Editing an antibody Fv against a DUF3175 domain-containing protein

The target was a DUF3175 domain-containing protein from Pseudomonadota: MFSKDDPKEIARSLKRSAEQSKRRKGTPLQSAMSMLTFYVNRAGDNLSASRRKTLEQAKDELRALFDQG

The starting Fv, with its heavy (HC) and light (LC) chains each numbered sequentially, was: VH: EVQLVESGGGLVQPGGSLRLSCAASGFTSDLGFSHWVRQAPGKGLEWVASIIAILYMIYYADSVKGRFTISADTSKNTAYLQMNSLRAEDTAVYYCARDDGPGDDPYNEHIDYWGQGTLVTVSS VL: DIQMTQSPSSLSASVGDRVTITCRASQSIDYYLAWYQQKPGKAPKLLIYSASNNYSGVPSRFSGSRSGTDFTLTISSLQPEDFATYYCQQLLGSPETFGQGTKVEIK

Co-folded model of the target and the binder:
């Protein structure tokens, strides 16, 4: 099983990716949140309950990262 | 220059295994969004599997679940498709494909880059 | 699963003709629809993303549009290099299904 249980690390990776994006239209936070939400929703039932929980927690961590900076 | 190069295709008997590789070069970001799409001879395109490494997400088409495993090695910028218990209906050209760009906006979701394809023939 | 019904399956046209190809989604997919061009022996090439946006380098004679669950690819004046097979793909939900394809042939 491919997995990572650290929502903070996922959030850091998403923040870096959004800040480096050349195709972004909104703020880096808005883009990172939209990306995370979109991919979780697209996977639907293919996403385990555990993975979904971790990614929902990553949303909270992502907000915190942008608030601290 | 962005390139995706597939390898590992060939002739295999039913029940056999093959491992496909997709080596990426020229991308500005980590290997994060890789897809496998196949095309049976004279037929249309069929999505097979995706890996979204930044989110640690992997998922498969129902027709290959339990038989195929997608993986990636970010240090080699290479994606893999391990195909086990192969059947005649798996005969196809297998394309690897991906997005380029860190943090691609999902409103612009699309598959920009495709490899040349590698032929897998499953025949007795 | 979201089914993509593409029509026609083939058509014959002359250089300069206006060509229209349609995909219908079995349910709402919002704007998560891409169009691809594929020539024999070659990989698909992205033409249109998000239903109506031309990918970089794609000529303006190609355009995409959406009306509800109906999506249209239009080639306003067919050129010799446009004879190919065209596919739509929905990208809203897994499995990310393709239409069956439309072969555009020279008349």

All structures and binding effects described here, however plausible, were computed rather than measured.

Round 1 combined HC L31F/M57I with LC S94T/P95N. HC M57, in CDR-H2, lay against target Y39, L47 and L55, LC S94 hydrogen-bonded to target R42 and N46, and the other two had no lasting contact. Predicted binding improved, and all four edits were kept. HC F31 now reached target L14, S17 and M35, HC I57 kept methionine's partners, LC T94 lost the hydrogen bonds, and LC N95 stayed clear. The new aromatic packing may have helped, but no edit was isolated.

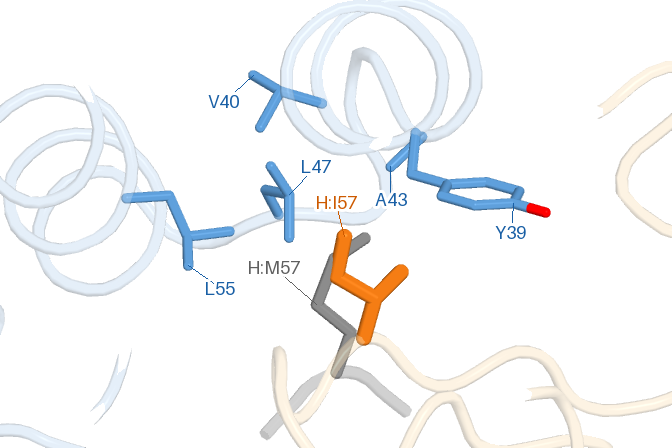
HC M57I near target Y39, L47 and L55, with the old side chain gray, the new one orange and target residues blue. Each close-up shows one of several predicted models, with close polar atoms joined by dashes; the discussion ignores those that don't recur across predictions.

Round 2 tried HC D105S, at a CDR-H3 aspartate with no stable hold on the target. The modelled interaction got weaker, and the edit was dropped. Serine found no partner either, and HC I57 lost touch with target L47, for reasons the contacts did not reveal.

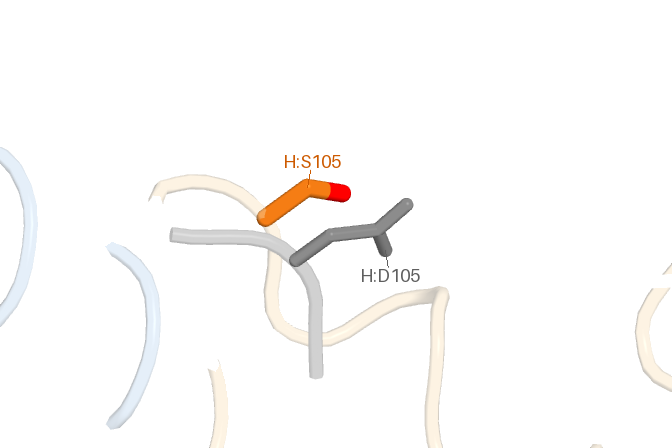
HC D105S, with no target residue close enough to draw.

Round 3, HC I57V, shortened the side chain resting on target Y39, L47 and L55. It came out behind in the prediction. Valine held none of those contacts, suggesting that this hydrophobic patch needed a longer reach.

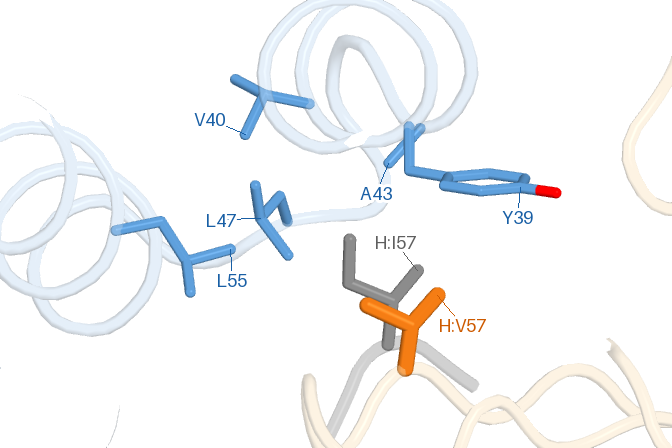
HC I57V near target Y39, L47 and L55.

Round 4 made HC I52H, where the CDR-H2 isoleucine leaned on target Y39. This was a predicted gain and was carried forward. Histidine also met Y39, while LC E96 lost its salt bridge to target R42. A flat, polar ring may suit the tyrosine better, though the contacts alone did not explain the gain.

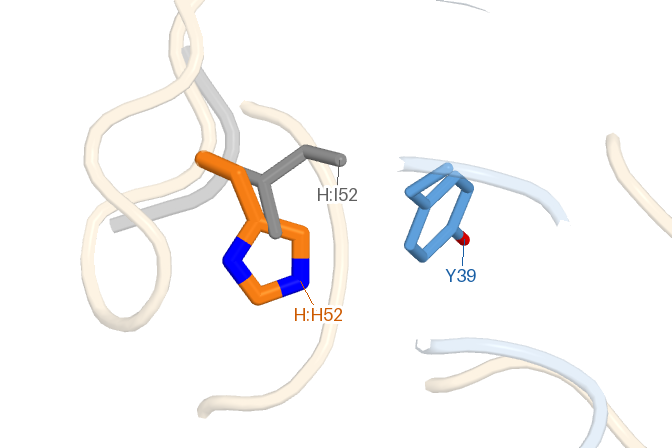
HC I52H beside target Y39.

Round 5 introduced HC Y56L/D100N/N108G/E109P. HC Y56 touched target K4, HC D100 grazed target R23, the HC N108 backbone hydrogen-bonded to that arginine, and HC E109 packed and hydrogen-bonded with target Y39. Predicted binding was reduced. HC L56 added target R51 and HC P109 added target F38, but both hydrogen bonds disappeared. Salt bridges formed elsewhere, yet HC D104 and P106 lost contacts, so the glycine and proline may have reshaped CDR-H3.

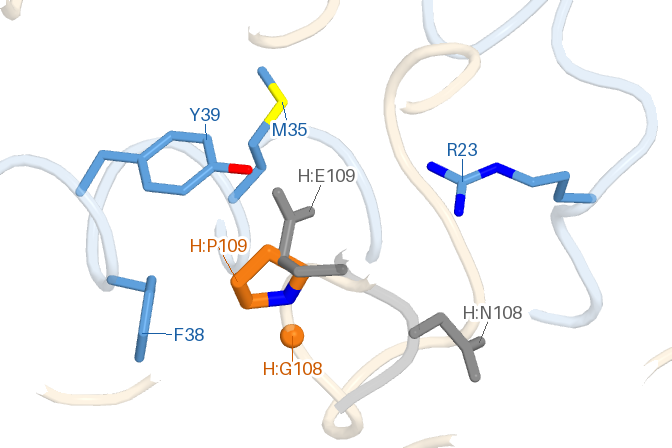
HC N108G/E109P near target R23, F38 and Y39.

Round 6, HC E109L, replaced only the glutamate bonded to target Y39. Predicted binding was essentially unchanged, and glutamate stayed. Leucine settled against target F38 while CDR-H1 contacts shifted, so new packing perhaps offset the lost hydrogen bond.

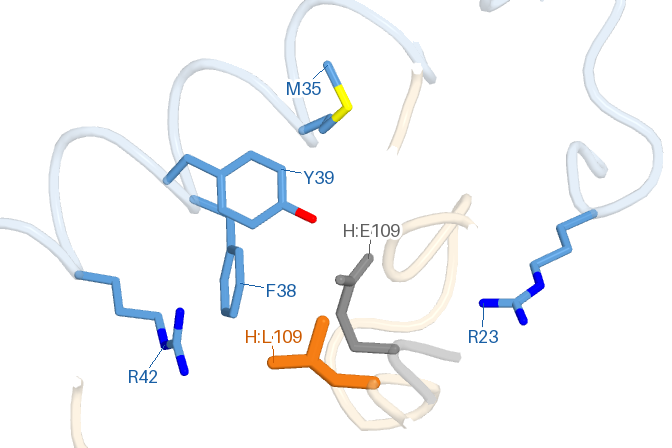
HC E109L near target F38, Y39 and R42.

Round 7 tested HC L55Y/Y56W/D104Y/P106V. HC L55 sat among target L14, L36, Y39 and L55, with HC Y56 on target K4. HC D104 held the target loop from R24 to G26, hydrogen-bonding to its backbone, and HC P106 met target F38. The predicted loss was large, and the Fv could not be placed reliably. Crowding around HC position 55 or losing the aspartate's bonds could have contributed.

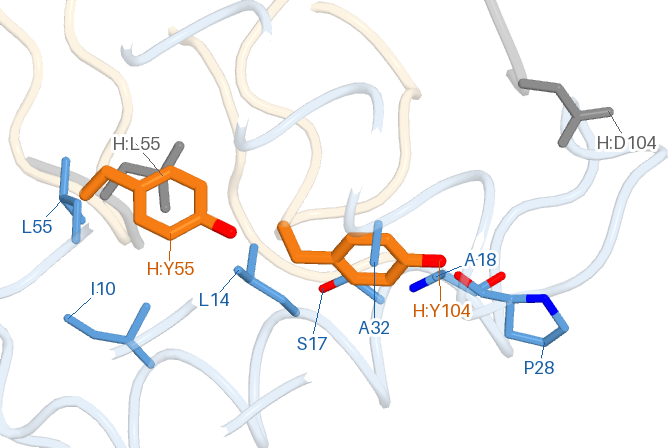
HC L55Y/D104Y overlaid on the earlier pose, near target L14, P28, A32 and L55.

Round 8 joined HC I54R/G101S/E109Y to LC G93E. HC I54 contacted target F2, S13 and L14, the HC G101 backbone bonded to target R23, HC E109 engaged target Y39, and LC G93 brushed target R42. This variant was expected to be a far weaker binder, and its binding geometry was uncertain. Placing a charged arginine in a largely nonpolar site was one plausible cause.

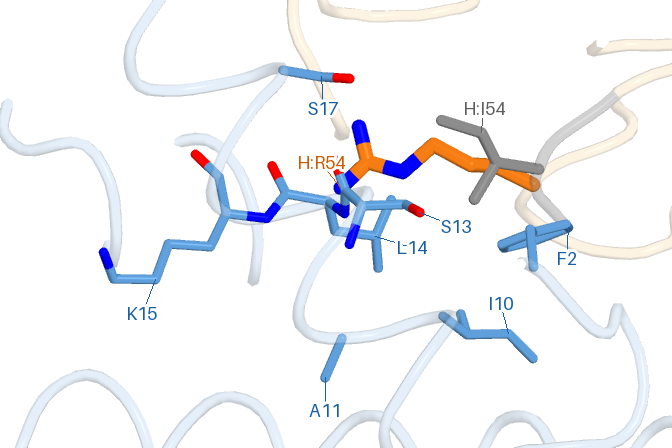
HC I54R overlaid on the earlier pose, near target F2, I10, S13 and L14.

Round 9 made HC D30Y/F31Y/L55W/G103Y. HC D30 skimmed target R16 and S17, HC F31 and L55 both lay against target L14 and Y39, and the HC G103 backbone bonded to target S31. The modelled interaction got much weaker, leaving no dependable structure. The enlarged side chains may not have fitted against the target's helices.

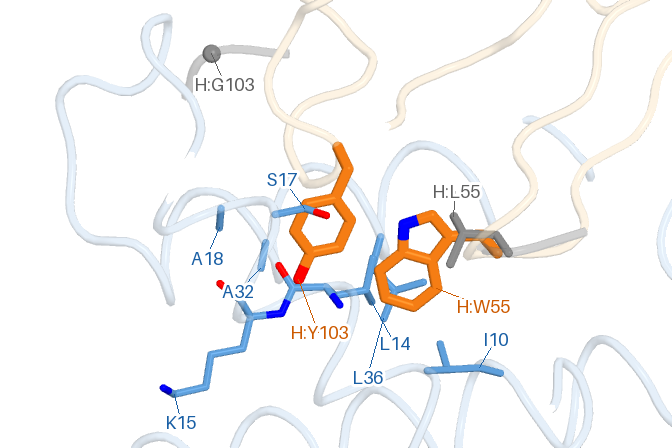
HC L55W/G103Y overlaid on the earlier pose, near target L14, A32 and L36.

Round 10, HC D99Y, changed a CDR-H3 aspartate in marginal contact with target R23. It came out about level in the prediction and was not kept. Tyrosine lay against R23 and HC D112 gained a salt bridge to it, but HC G101 lost its bond there and HC P102 left target M35, apparently an even trade.

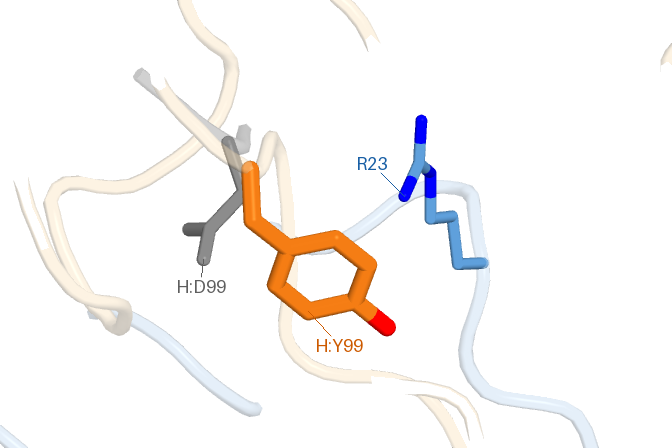
HC D99Y beside target R23.

Round 11, HC I57G, removed the side chain touching target Y39, L47 and L55. Predicted binding was sharply reduced, with no trustworthy placement. Taken with valine, this suggested that the more hydrophobic bulk was removed here, the greater the cost, though glycine may also have loosened the loop.

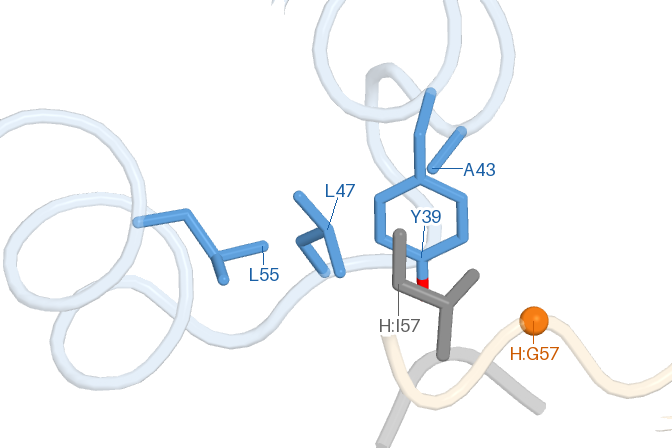
HC I57G near target Y39, L47 and L55.

Round 12 tried HC E109P alone, again replacing the glutamate on target Y39. It came out behind the best design so far in the prediction. Proline met target F38 instead, and contacts shifted across the HC loops. Since leucine had given up the same hydrogen bond without penalty, proline's constrained backbone was the likelier problem.

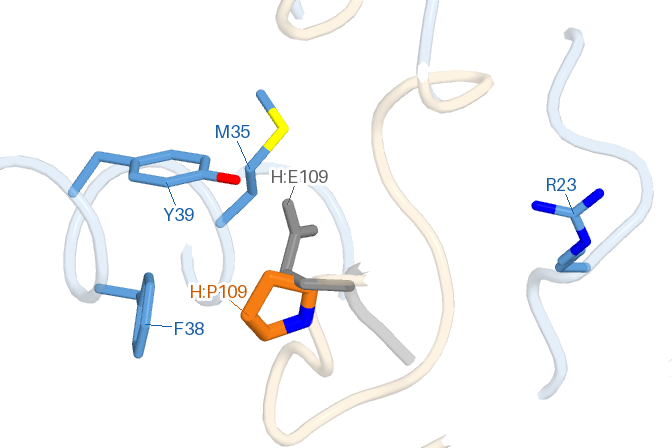
HC E109P near target M35, F38 and Y39.

Round 13 made HC G103S, at the CDR-H3 glycine whose backbone bonded to target S31. The modelled interaction held about steady, and glycine was retained. Serine lost that bond and only grazed target R23, while HC I54 picked up target I10. The bond therefore seemed dispensable.

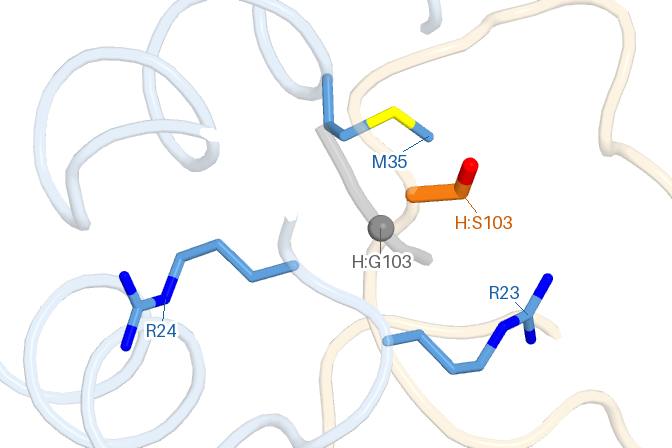
HC G103S near target R23, R24 and M35.

Round 14 introduced LC E96Y in CDR-L3, where glutamate by then scarcely reached target R42. The variant was expected to be a stronger binder and became the best design so far. Tyrosine hydrogen-bonded to R42, while target R23 gained salt bridges from HC D99 and D112 and packing from HC H110. The longer, stiffer side chain may have positioned its polar group better and helped seat neighbouring CDR-H3.

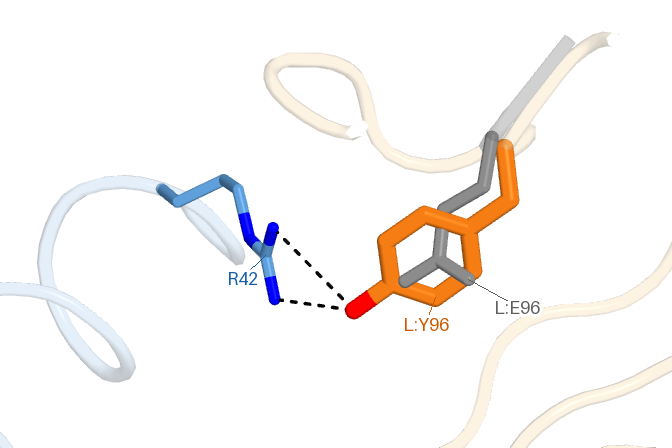
LC E96Y beside target R42.

Round 15, LC Y31N, altered a CDR-L1 residue with no persistent target contact. Predicted binding was about the same, and the edit was set aside. Asparagine also stayed clear, which probably explained the tolerance, although HC H110 lost its packing with target R23.

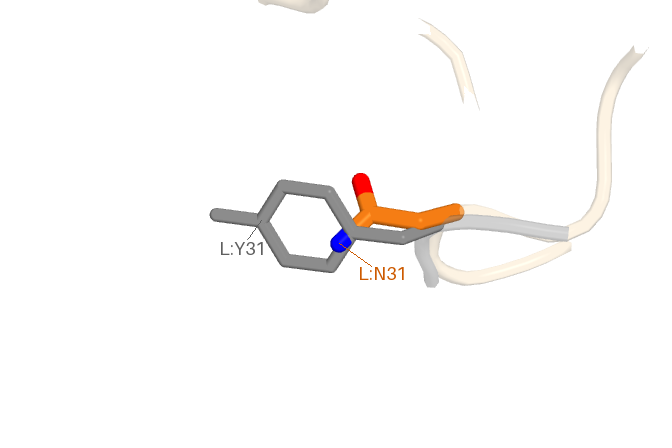
LC Y31N, with no target residue near enough to show.

Round 16 tested LC L33F, at another CDR-L1 position without a target partner. There was no clear predicted gain or loss, so leucine stayed. The HC D30 backbone gained a bond to target S17, but phenylalanine itself did not engage, probably lying too far away.

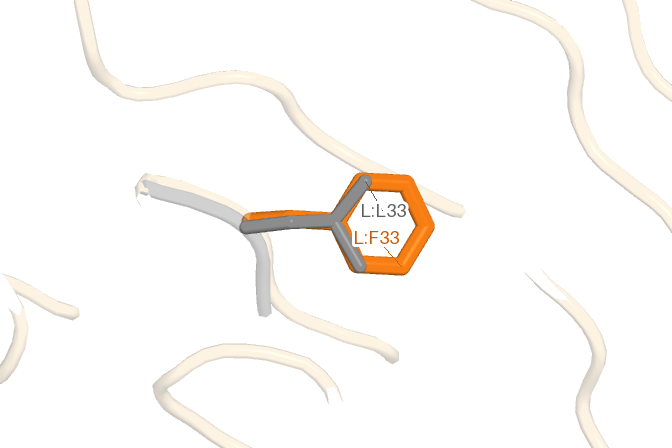
LC L33F, with no target residue in drawing range.

Round 17 combined HC F33Y/Y59A/D100N with LC Y96F. HC F33 rested on target Y39, HC Y59 covered target A43 and N46, HC D100 brushed target R23, and LC Y96 bonded to target R42. The modelled interaction got weaker. HC Y33 and N100 behaved much as before, but HC A59 lost contact, LC F96 touched R42 without a hydrogen bond, and HC D99 lost its salt bridge. Removing the HC Y59 ring or the LC Y96 hydroxyl could each have mattered.

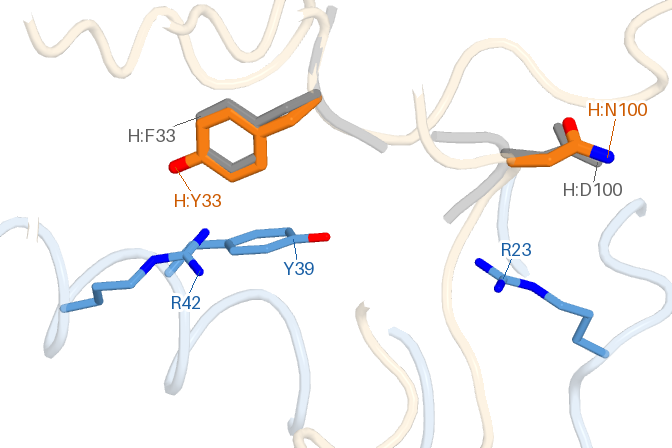
HC F33Y/D100N near target R23, Y39 and R42.

Round 18 made HC L55N/P102L/D105N/P106F. HC L55 filled the site between target L14, L36, Y39 and L55. HC P102 and P106 flanked target M35, touching target Y39 and F38 respectively, while HC D105 only skimmed M35. The variant came out far behind in the prediction, with no reliable bound arrangement. A polar amide in a hydrophobic site, or losing prolines that shaped CDR-H3, may have been responsible.

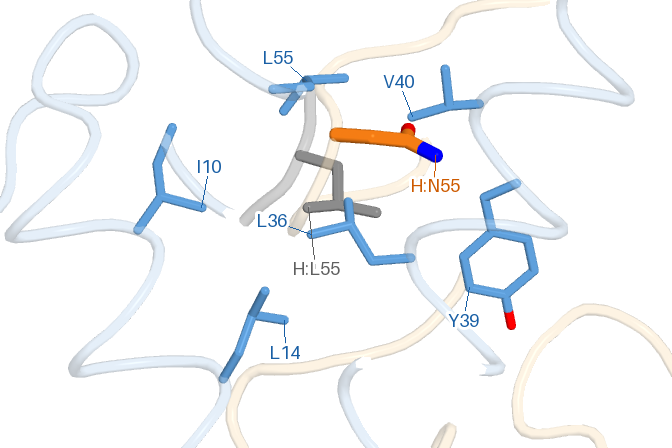
HC L55N overlaid on the earlier pose, near target L14, L36, Y39 and L55.

The best design overall came from round 14 and carried HC L31F/I52H/M57I and LC S94T/P95N/E96Y. It was expected to be a far stronger binder than the start, and its interface was modelled with confidence.

Final sequences: VH: EVQLVESGGGLVQPGGSLRLSCAASGFTSDFGFSHWVRQAPGKGLEWVASIHAILYIIYYADSVKGRFTISADTSKNTAYLQMNSLRAEDTAVYYCARDDGPGDDPYNEHIDYWGQGTLVTVSS VL: DIQMTQSPSSLSASVGDRVTITCRASQSIDYYLAWYQQKPGKAPKLLIYSASNNYSGVPSRFSGSRSGTDFTLTISSLQPEDFATYYCQQLLGTNYTFGQGTKVEIK

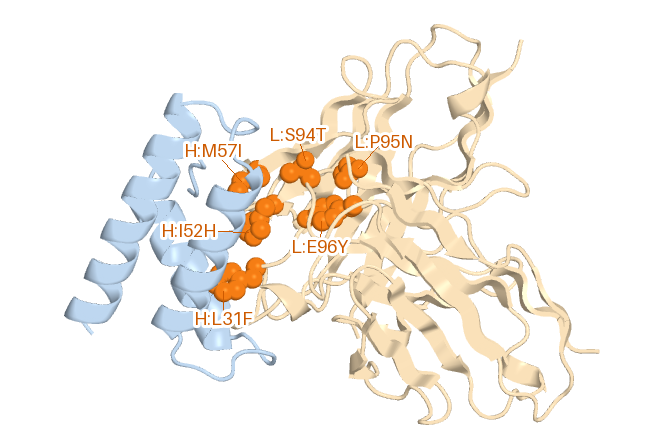
The final complex, with the target pale blue, the binder pale orange and side chains that differ from the start as orange spheres.

The predictions favored close hydrophobic packing on the target's helices, with HC F31, I54 and L55 around target L14, and HC F33, H52 and I57 around target Y39. Single edits gave the clearest preferences: a nonpolar side chain larger than valine at HC 57, histidine over isoleucine at HC 52, and a tyrosine at LC 96 that hydrogen-bonded to target R42. CDR-H3 completed the modelled interface, with HC P102 and P106 on target M35, acidic HC D99 and D112 at target R23, and HC D104 bonded to the adjoining target backbone.

The predictions disfavored shrinking HC 57 or placing proline at HC 109. They also argued against arginine at HC 54, bulky or polar replacements for HC L55, and replacing the CDR-H3 prolines, although those warnings rested on combined edits.